The surface of this bacterial class B acid phosphatase posed a problem of mixed chemistry. Aromatic rings, prolines and aliphatic side chains lay among polar and charged groups, spread over helices and loops. A helical minibinder of 67 residues had to cover the greasy parts while leaving its own polar groups a partner or access to water.

Target sequence: MTGKFRAVFALLYLFAAACTQVHYVTVEKIRATLPPQPIVAGFDIDDTVLFSSPGFYYGVNNHDGPGGRNRYPVGDSLWTSKAFWNDMNGTFDKFSIPKASGTALIQMHKQRGDTIVFITARDSSQVNIVPQILRQCFDLKKAEVIFTCNQSKTPSITAKEVKIYYGDSDTDITAAQSAKARPIRVLRSPLSTNKTSYEQVGKKGEEVLRDSEN

Starting binder: MDLDELFKKIRKELKKKGMDEQEKKQLEKPEKFAKKHPPKNEKEAKEFAEVILDFLKHLIKERKKKK

Structure prediction before any mutation:
Amino acid sequence: MTGKFRAVFALLYLFAAACTQVHYVTVEKIRATLPPQPIVAGFDIDDTVLFSSPGFYYGVNNHDGPGGRNRYPVGDSLWTSKAFWNDMNGTFDKFSIPKASGTALIQMHKQRGDTIVFITARDSSQVNIVPQILRQCFDLKKAEVIFTCNQSKTPSITAKEVKIYYGDSDTDITAAQSAKARPIRVLRSPLSTNKTSYEQVGKKGEEVLRDSEN
Amino acid sequence: MDLDELFKKIRKELKKKGMDEQEKKQLEKPEKFAKKHPPKNEKEAKEFAEVILDFLKHLIKERKKKK
Repeated sequence: MTGKFRAVFALLYLFAAACTQVHYVTVEKIRATLPPQPIVAGFDIDDTVLFSSPGFYYGVNNHDGPGGRNRYPVGDSLWTSKAFWNDMNGTFDKFSIPKASGTALIQMHKQRGDTIVFITARDSSQVNIVPQILRQCFDLKKAEVIFTCNQSKTPSITAKEVKIYYGDSDTDITAAQSAKARPIRVLRSPLSTNKTSYEQVGKKGEEVLRDSEN
Repeated sequence: MDLDELFKKIRKELKKKGMDEQEKKQLEKPEKFAKKHPPKNEKEAKEFAEVILDFLKHLIKERKKKK
């Protein structure tokens, strides 16, 4: 009799847990559930640890070119423009703003003695201050940055043996899952001008970092 | 560089566009970061001003659309 009631309640709890619930976590909960030994922690950059909308918005919308046109190619051609990526990676990240959630995560992993790696879908460029900006923003002695040039992050996550991966986009979560790394969704600032790859927050089986928009 | 004068000019331009107290607070983080990592020359200062002004003008415009 008592065992049947326990089984029914356990089954109802499992159904409720499986149906729709977003699994929110805190930095403290993440730390408590990591292995005790040092690991490799991987991070997306844009909208994950840096609010980088100012530079990207300028690239899309400026009127500083000839005749008041955009100084860069418009539309999808922007994303393959060497001139844009040299300016974004070489200058505009000076105006990117470190997110408080990025600081909290990175500080936690630093305190654990973990290795930290950054993996970004950005194109690479000849002029590149992104590692310097990350070092300065997050008080890191070094900042390894891997540019995937809009290719899947899965090979980089696998090759670096990343155990936990933080990203804001749906593709970050998918790439971490494919690499069998623990995916953590970081929430995007409501001020972000990036509207892509954000349709499935909390719906891909990932943990979501609570209050991580900033 | 005189960052206080740069941000005074940025605020003056944004007030002309109708910056409210929320957007004023959004400028505080970029200002604090710029003081720690100042533009090295006039070209960088101009780029800083252009990027920040374009973005905050966008935020003001989007807020006014929702009213």

All structures and outcomes here were computed predictions, and none was tested at the bench.

At the start, binder helix 2 lay against the target's L191, I97 and C137. Helix 3 covered the target's F95 and a patch around P54 and Y57, and its E44 formed a salt bridge with target K94. Every substitution was made in the binder, on the best design so far, called the template.

With Q26I, the binder likely ranked alongside the template. Glutamine and isoleucine both rested on target L191 from helix 2, so the greasier side chain found no new partner. The starting design remained the template.

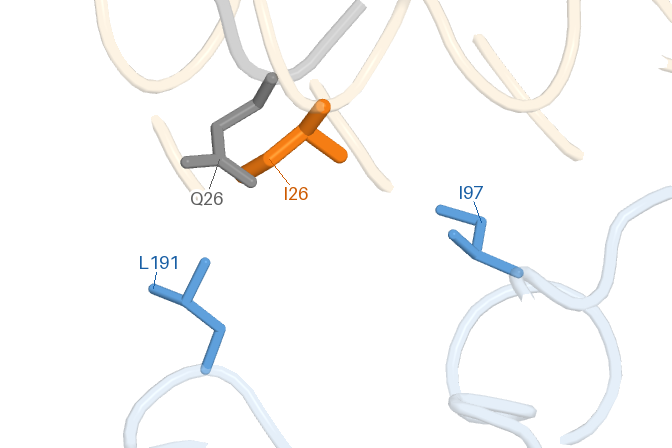
Q26I near target I97 and L191, with the old side chain gray, the new one orange and target residues blue. In every panel, a dashed line is a polar contact in that particular model; some don't hold up in repeat predictions, and the text doesn't count them.

The predicted binding call for P30A with V51A was a large gain. On helix 3, valine had touched target P54, Y58, F92 and F95, whereas alanine kept only F95. On helix 2, A30 merely grazed target I97, where proline had packed. Elsewhere, binder Q22 reached target P190, Q26 reached F51 and F33 reached I97. Binder E50 no longer sat close to the like charge of target D64, although H58 lost its hydrogen bond to target Y57 and K29 eased off I97. Smaller side chains may have let the helices settle differently, but neither substitution could be credited alone. This design became the template.

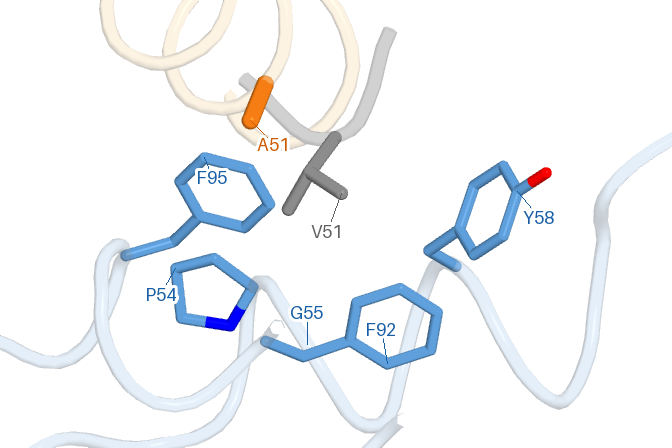
V51A with target P54, G55, Y58, F92 and F95.

On the new template, Q26I sharply reduced predicted affinity. Isoleucine touched target F51 and L191 just as glutamine had, but binder F33 lost target I97, E47 lost F95, and Q22 moved from P190 to L191. A side chain branched near the backbone, harmless in the earlier arrangement, perhaps fitted this one poorly.

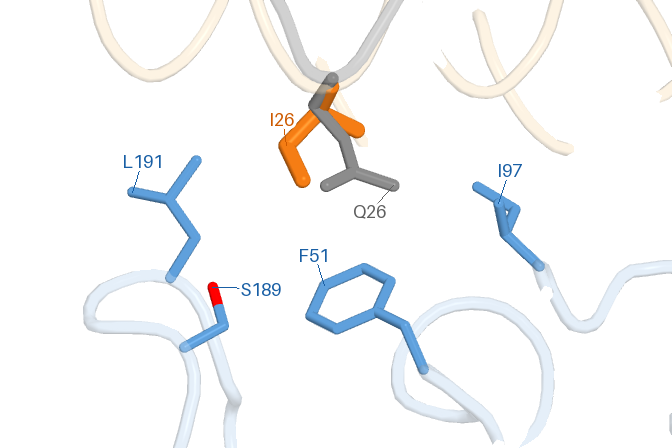
Q26I with target F51, I97, S189 and L191.

Next to the template, the K32E variant was predicted to bind about equally well. Neither residue at this helix 2 position made steady contact with the target, which probably explained why reversing the charge mattered so little. It was not kept.

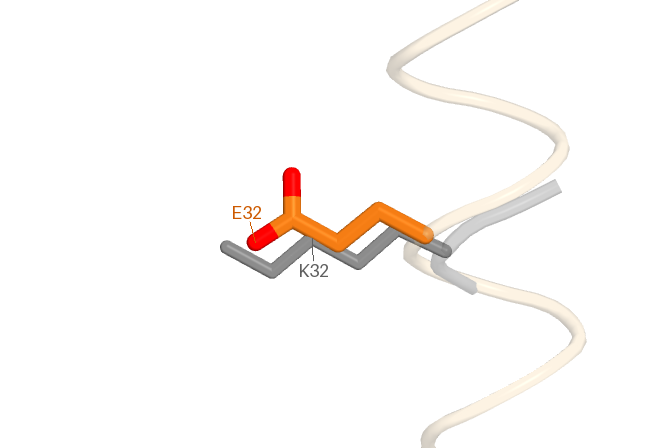
K32E, with no target residue close enough to be drawn.

According to the model, Q22D with E47V greatly decreased binding. Binder Q22 had lain on target P190 and E47 on F95, but the variant could not be placed reliably. Both substitutions shortened a side chain and introduced a residue less suited to a helix, and their shares of the loss were unresolved.

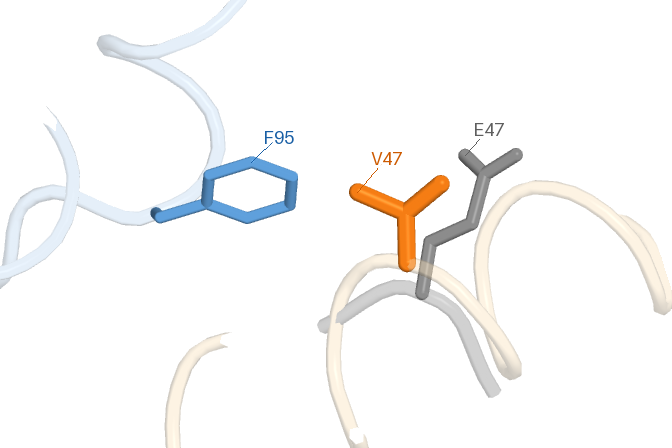
E47V near target F95, with the variant laid onto the earlier design's pose.

Q22K was expected to make the binder less sticky toward the target. Lysine still lay on target P190, so the contacts did not explain the loss. A neutral amide may have suited this nonpolar loop better than a charge.

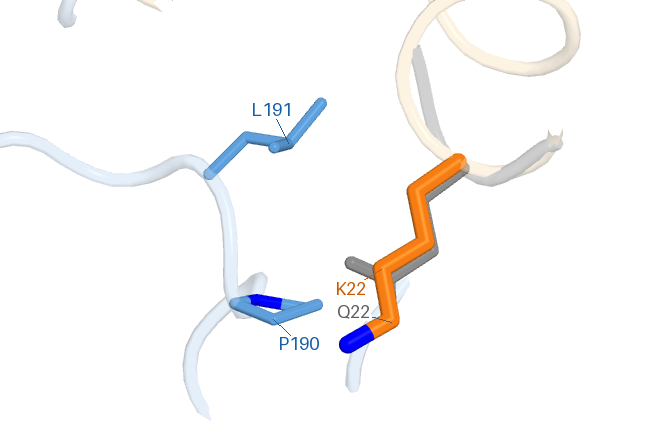
Q22K with target P190 and L191.

With E47Q and F55V, the binder likely ranked far below the template. Binder E47 had touched target F95, and the F55 ring had spanned target F51, S53, P54, Y57 and T193. No dependable binding arrangement emerged. Valine could hardly have filled the space of that ring, making it the likelier cause, though it was never tested alone.

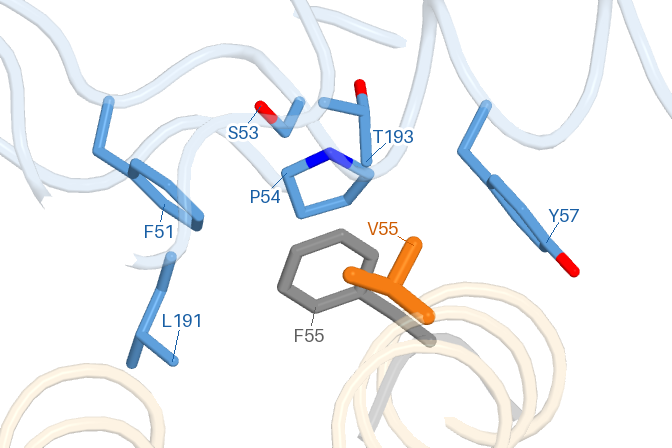
F55V with target F51, S53, P54, Y57, L191 and T193.

The computed call for Q22D alone was a large loss. Where glutamine had packed against target P190, the shorter aspartate only brushed P190 and L191. Together with the lysine result, this suggested that the position needed reach without charge. It also showed that Q22D could cause a large predicted loss without E47V.

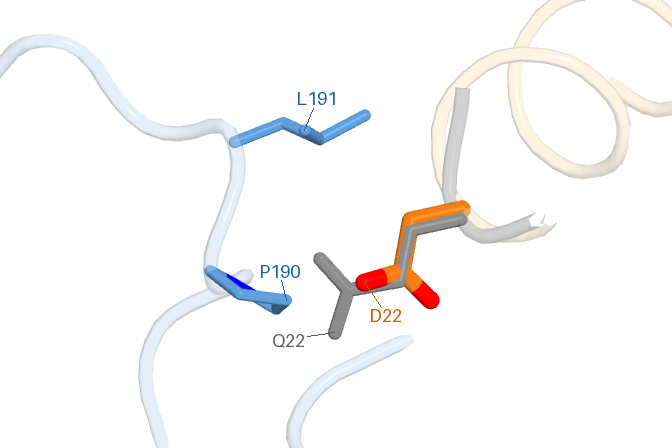
Q22D with target P190 and L191.

Q26S with A30G strongly reduced predicted affinity, and the binder's placement became uncertain. Binder Q26 had covered target F51 and L191, while A30 had grazed I97. Serine probably lacked the length for the same packing, and glycine may have loosened helix 2, but these effects could not be separated.

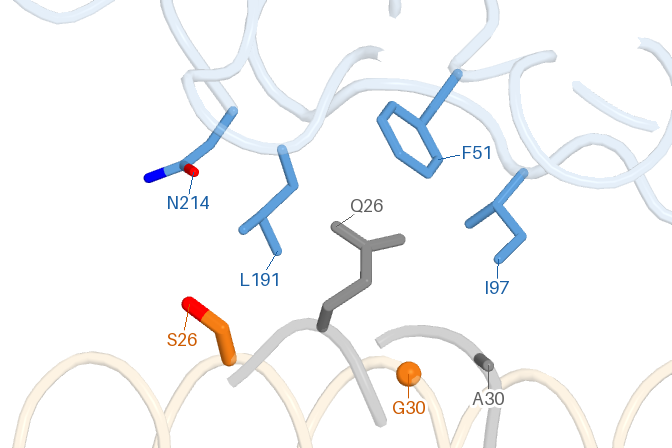
Q26S and A30G near target F51, I97, L191 and N214, with the variant laid onto the earlier design's pose.

Compared with the template, the variant carrying H37L and F48Y was predicted to bind far worse. H37, in a binder loop, had lightly touched target Q136, and F48 on helix 3 had packed against target F95. The model gave no trustworthy complex. The pair put a greasy group beside an amide and a hydroxyl beside an aromatic ring, and either might have been costly.

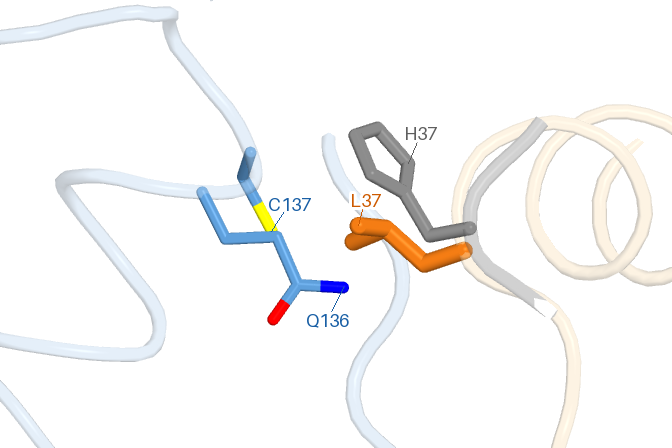
H37L near target Q136 and C137, with the variant laid onto the earlier design's pose.

In the model, A51D decreased binding by a wide margin and left the binder without a well-defined position. The alanine methyl had sat against target F95. A carboxylate there would presumably have had to shed water with no compensating partner, a cost that neither alanine nor valine carried.

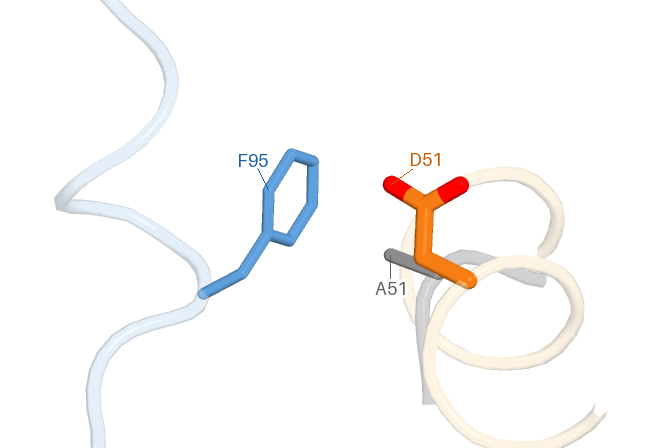
A51D with target F95.

F48Y alone was predicted to render the binder less sticky. Tyrosine kept the contact with target F95, but neighbouring binder E47 lost its own. The added hydroxyl may have disturbed the fit around that ring. The loss was smaller than with H37L included, suggesting that the loop substitution had also contributed.

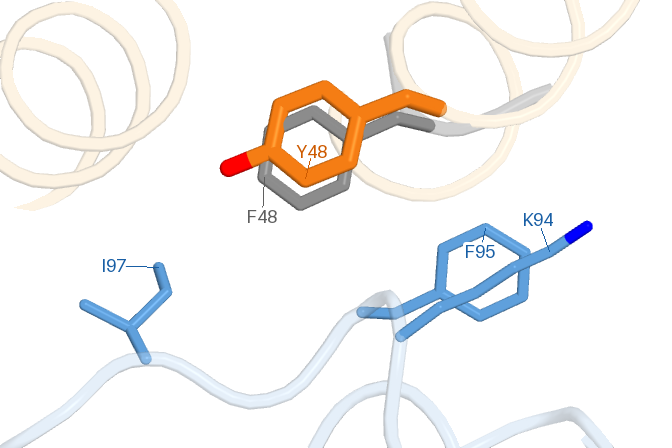
F48Y with target K94, F95 and I97.

With Q26I and H58A, the binder likely fell far below the template. Isoleucine retained target F51 and L191, and alanine, like histidine, touched target Y57. Binder E23 gained L191, but F33 again lost target I97. Q26I alone had done similar damage on this template, so the result said little about H58A.

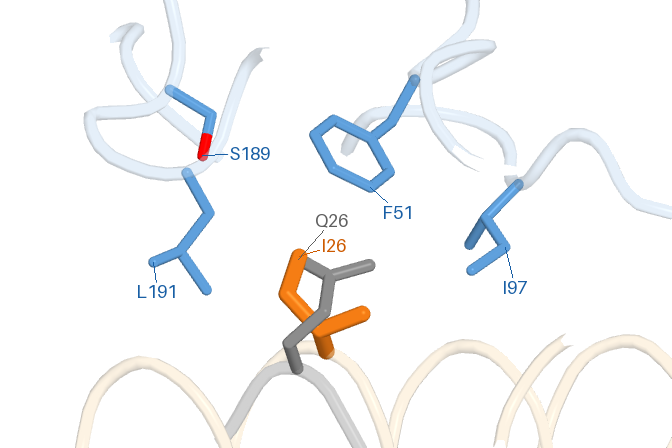
Q26I with target F51, I97, S189 and L191.

The predicted call for E47D with L59S was essentially no change. Aspartate kept the contact with target F95, while serine largely gave up leucine's hold on target L191. Binder E23 and F55 both picked up L191, possibly making up the difference. The template was retained.

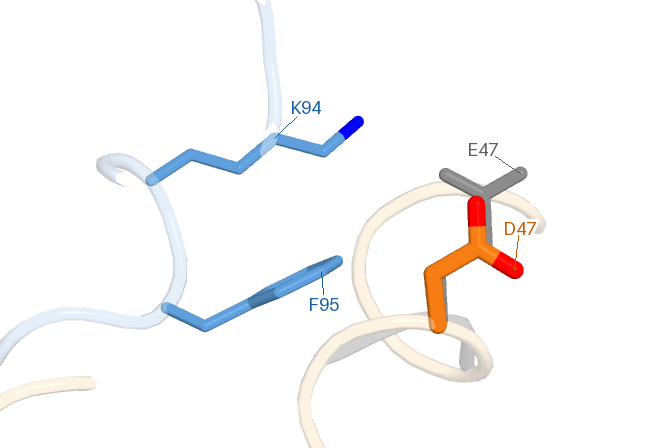
E47D with target K94 and F95.

F33I greatly reduced the computed affinity. The phenylalanine on helix 2 had lain across target I97, P98 and C137, and isoleucine failed to reach C137. The binder shifted, pulling Q22 off target P190 and Q26 off F51. New contacts, including a salt bridge from binder E47 to target R71, did not compensate. The broad ring apparently helped hold helix 2 in place.

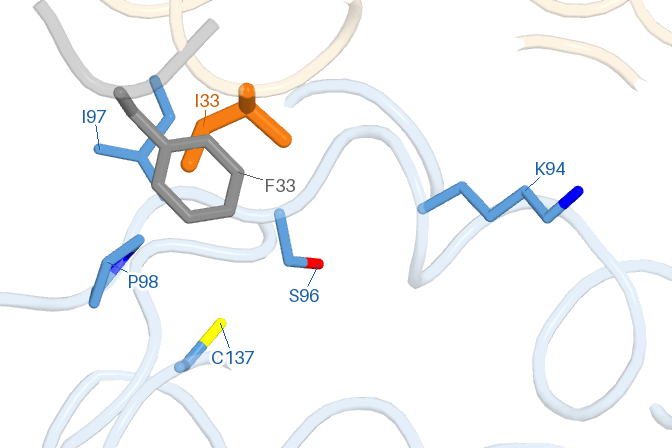
F33I with target K94, S96, I97, P98 and C137.

Next to the template, K29L with A30P was predicted to bind much worse. Binder K29 had only skimmed target I97 and N214, and A30 had skimmed I97. The binder now docked differently, with L29 on target F51, S53, P54 and L191, and P30 just touching P54. Leucine may have competed for the patch that binder F55 had occupied. Restoring proline could also have undone some of the earlier gain.

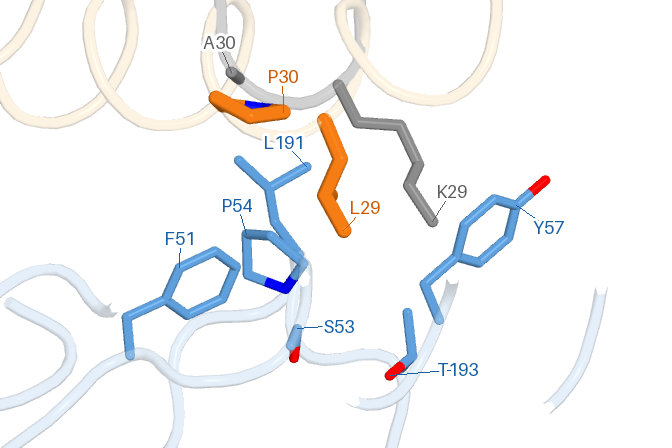
K29L and A30P with target F51, S53, P54, Y57, L191 and T193, with the old binder laid onto the new pose.

According to the model, H58G increased binding. Histidine on helix 3 had packed against target Y57, which glycine scarcely touched. Binder E23 gained target L191, while F55 lost T193. These contacts did not clearly explain the gain, though removing bulk beside Y57 may have eased the fit enough to outweigh glycine's usual cost in a helix. This substitution was kept.

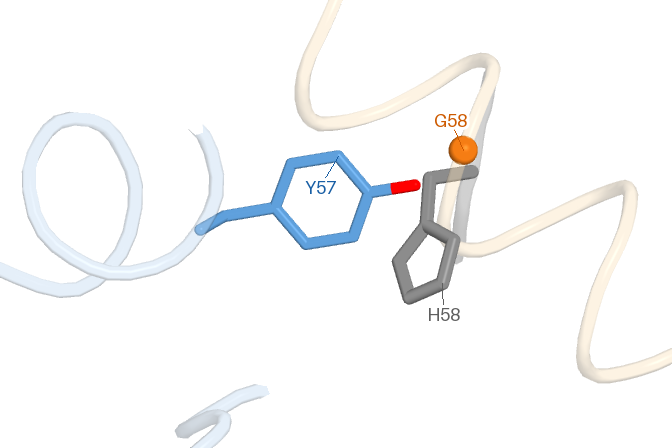
H58G with target Y57.

That design, carrying P30A, V51A and H58G, was the best overall. It was predicted to bind far better than the start, and its interface was modelled with confidence.

Final binder: MDLDELFKKIRKELKKKGMDEQEKKQLEKAEKFAKKHPPKNEKEAKEFAEAILDFLKGLIKERKKKK

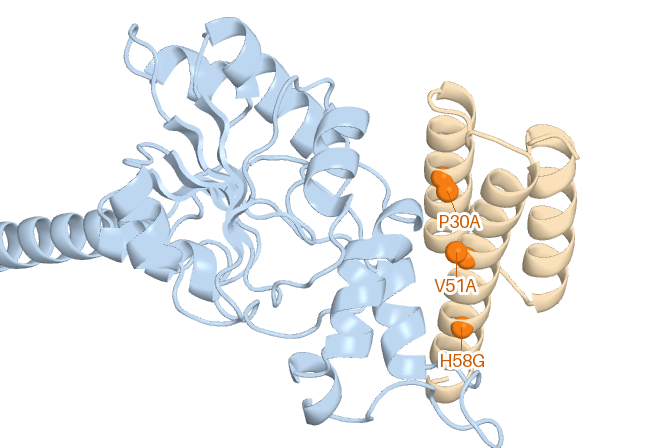
The whole final complex, with the target pale blue, the binder pale orange and side chains that differ from the start as orange spheres.

The predictions favored a binder built around its phenylalanines: F33 on target I97, P98 and C137, F48 on target F95, and F55 across target F51, S53, P54 and Y57. Single substitutions supported the first two, while the evidence for F55 came from a pair. Neutral glutamines at binder 22 and 26 suited target P190, L191 and F51. Binder E44 held a salt bridge to target K94, K29 hydrogen bonded to N214, E47 lay on F95, and E23 and L59 flanked L191. Small residues were favored at binder 30, 51 and 58, although the two alanines were only introduced together.

The predictions disfavored charge at binder 22, aspartate at 51, a hydroxyl on the ring at 48, and isoleucine at 33 or, once the alanines were present, at 26. Binder 32 tolerated charge reversal, and the combination of E47D and L59S cost nothing evident.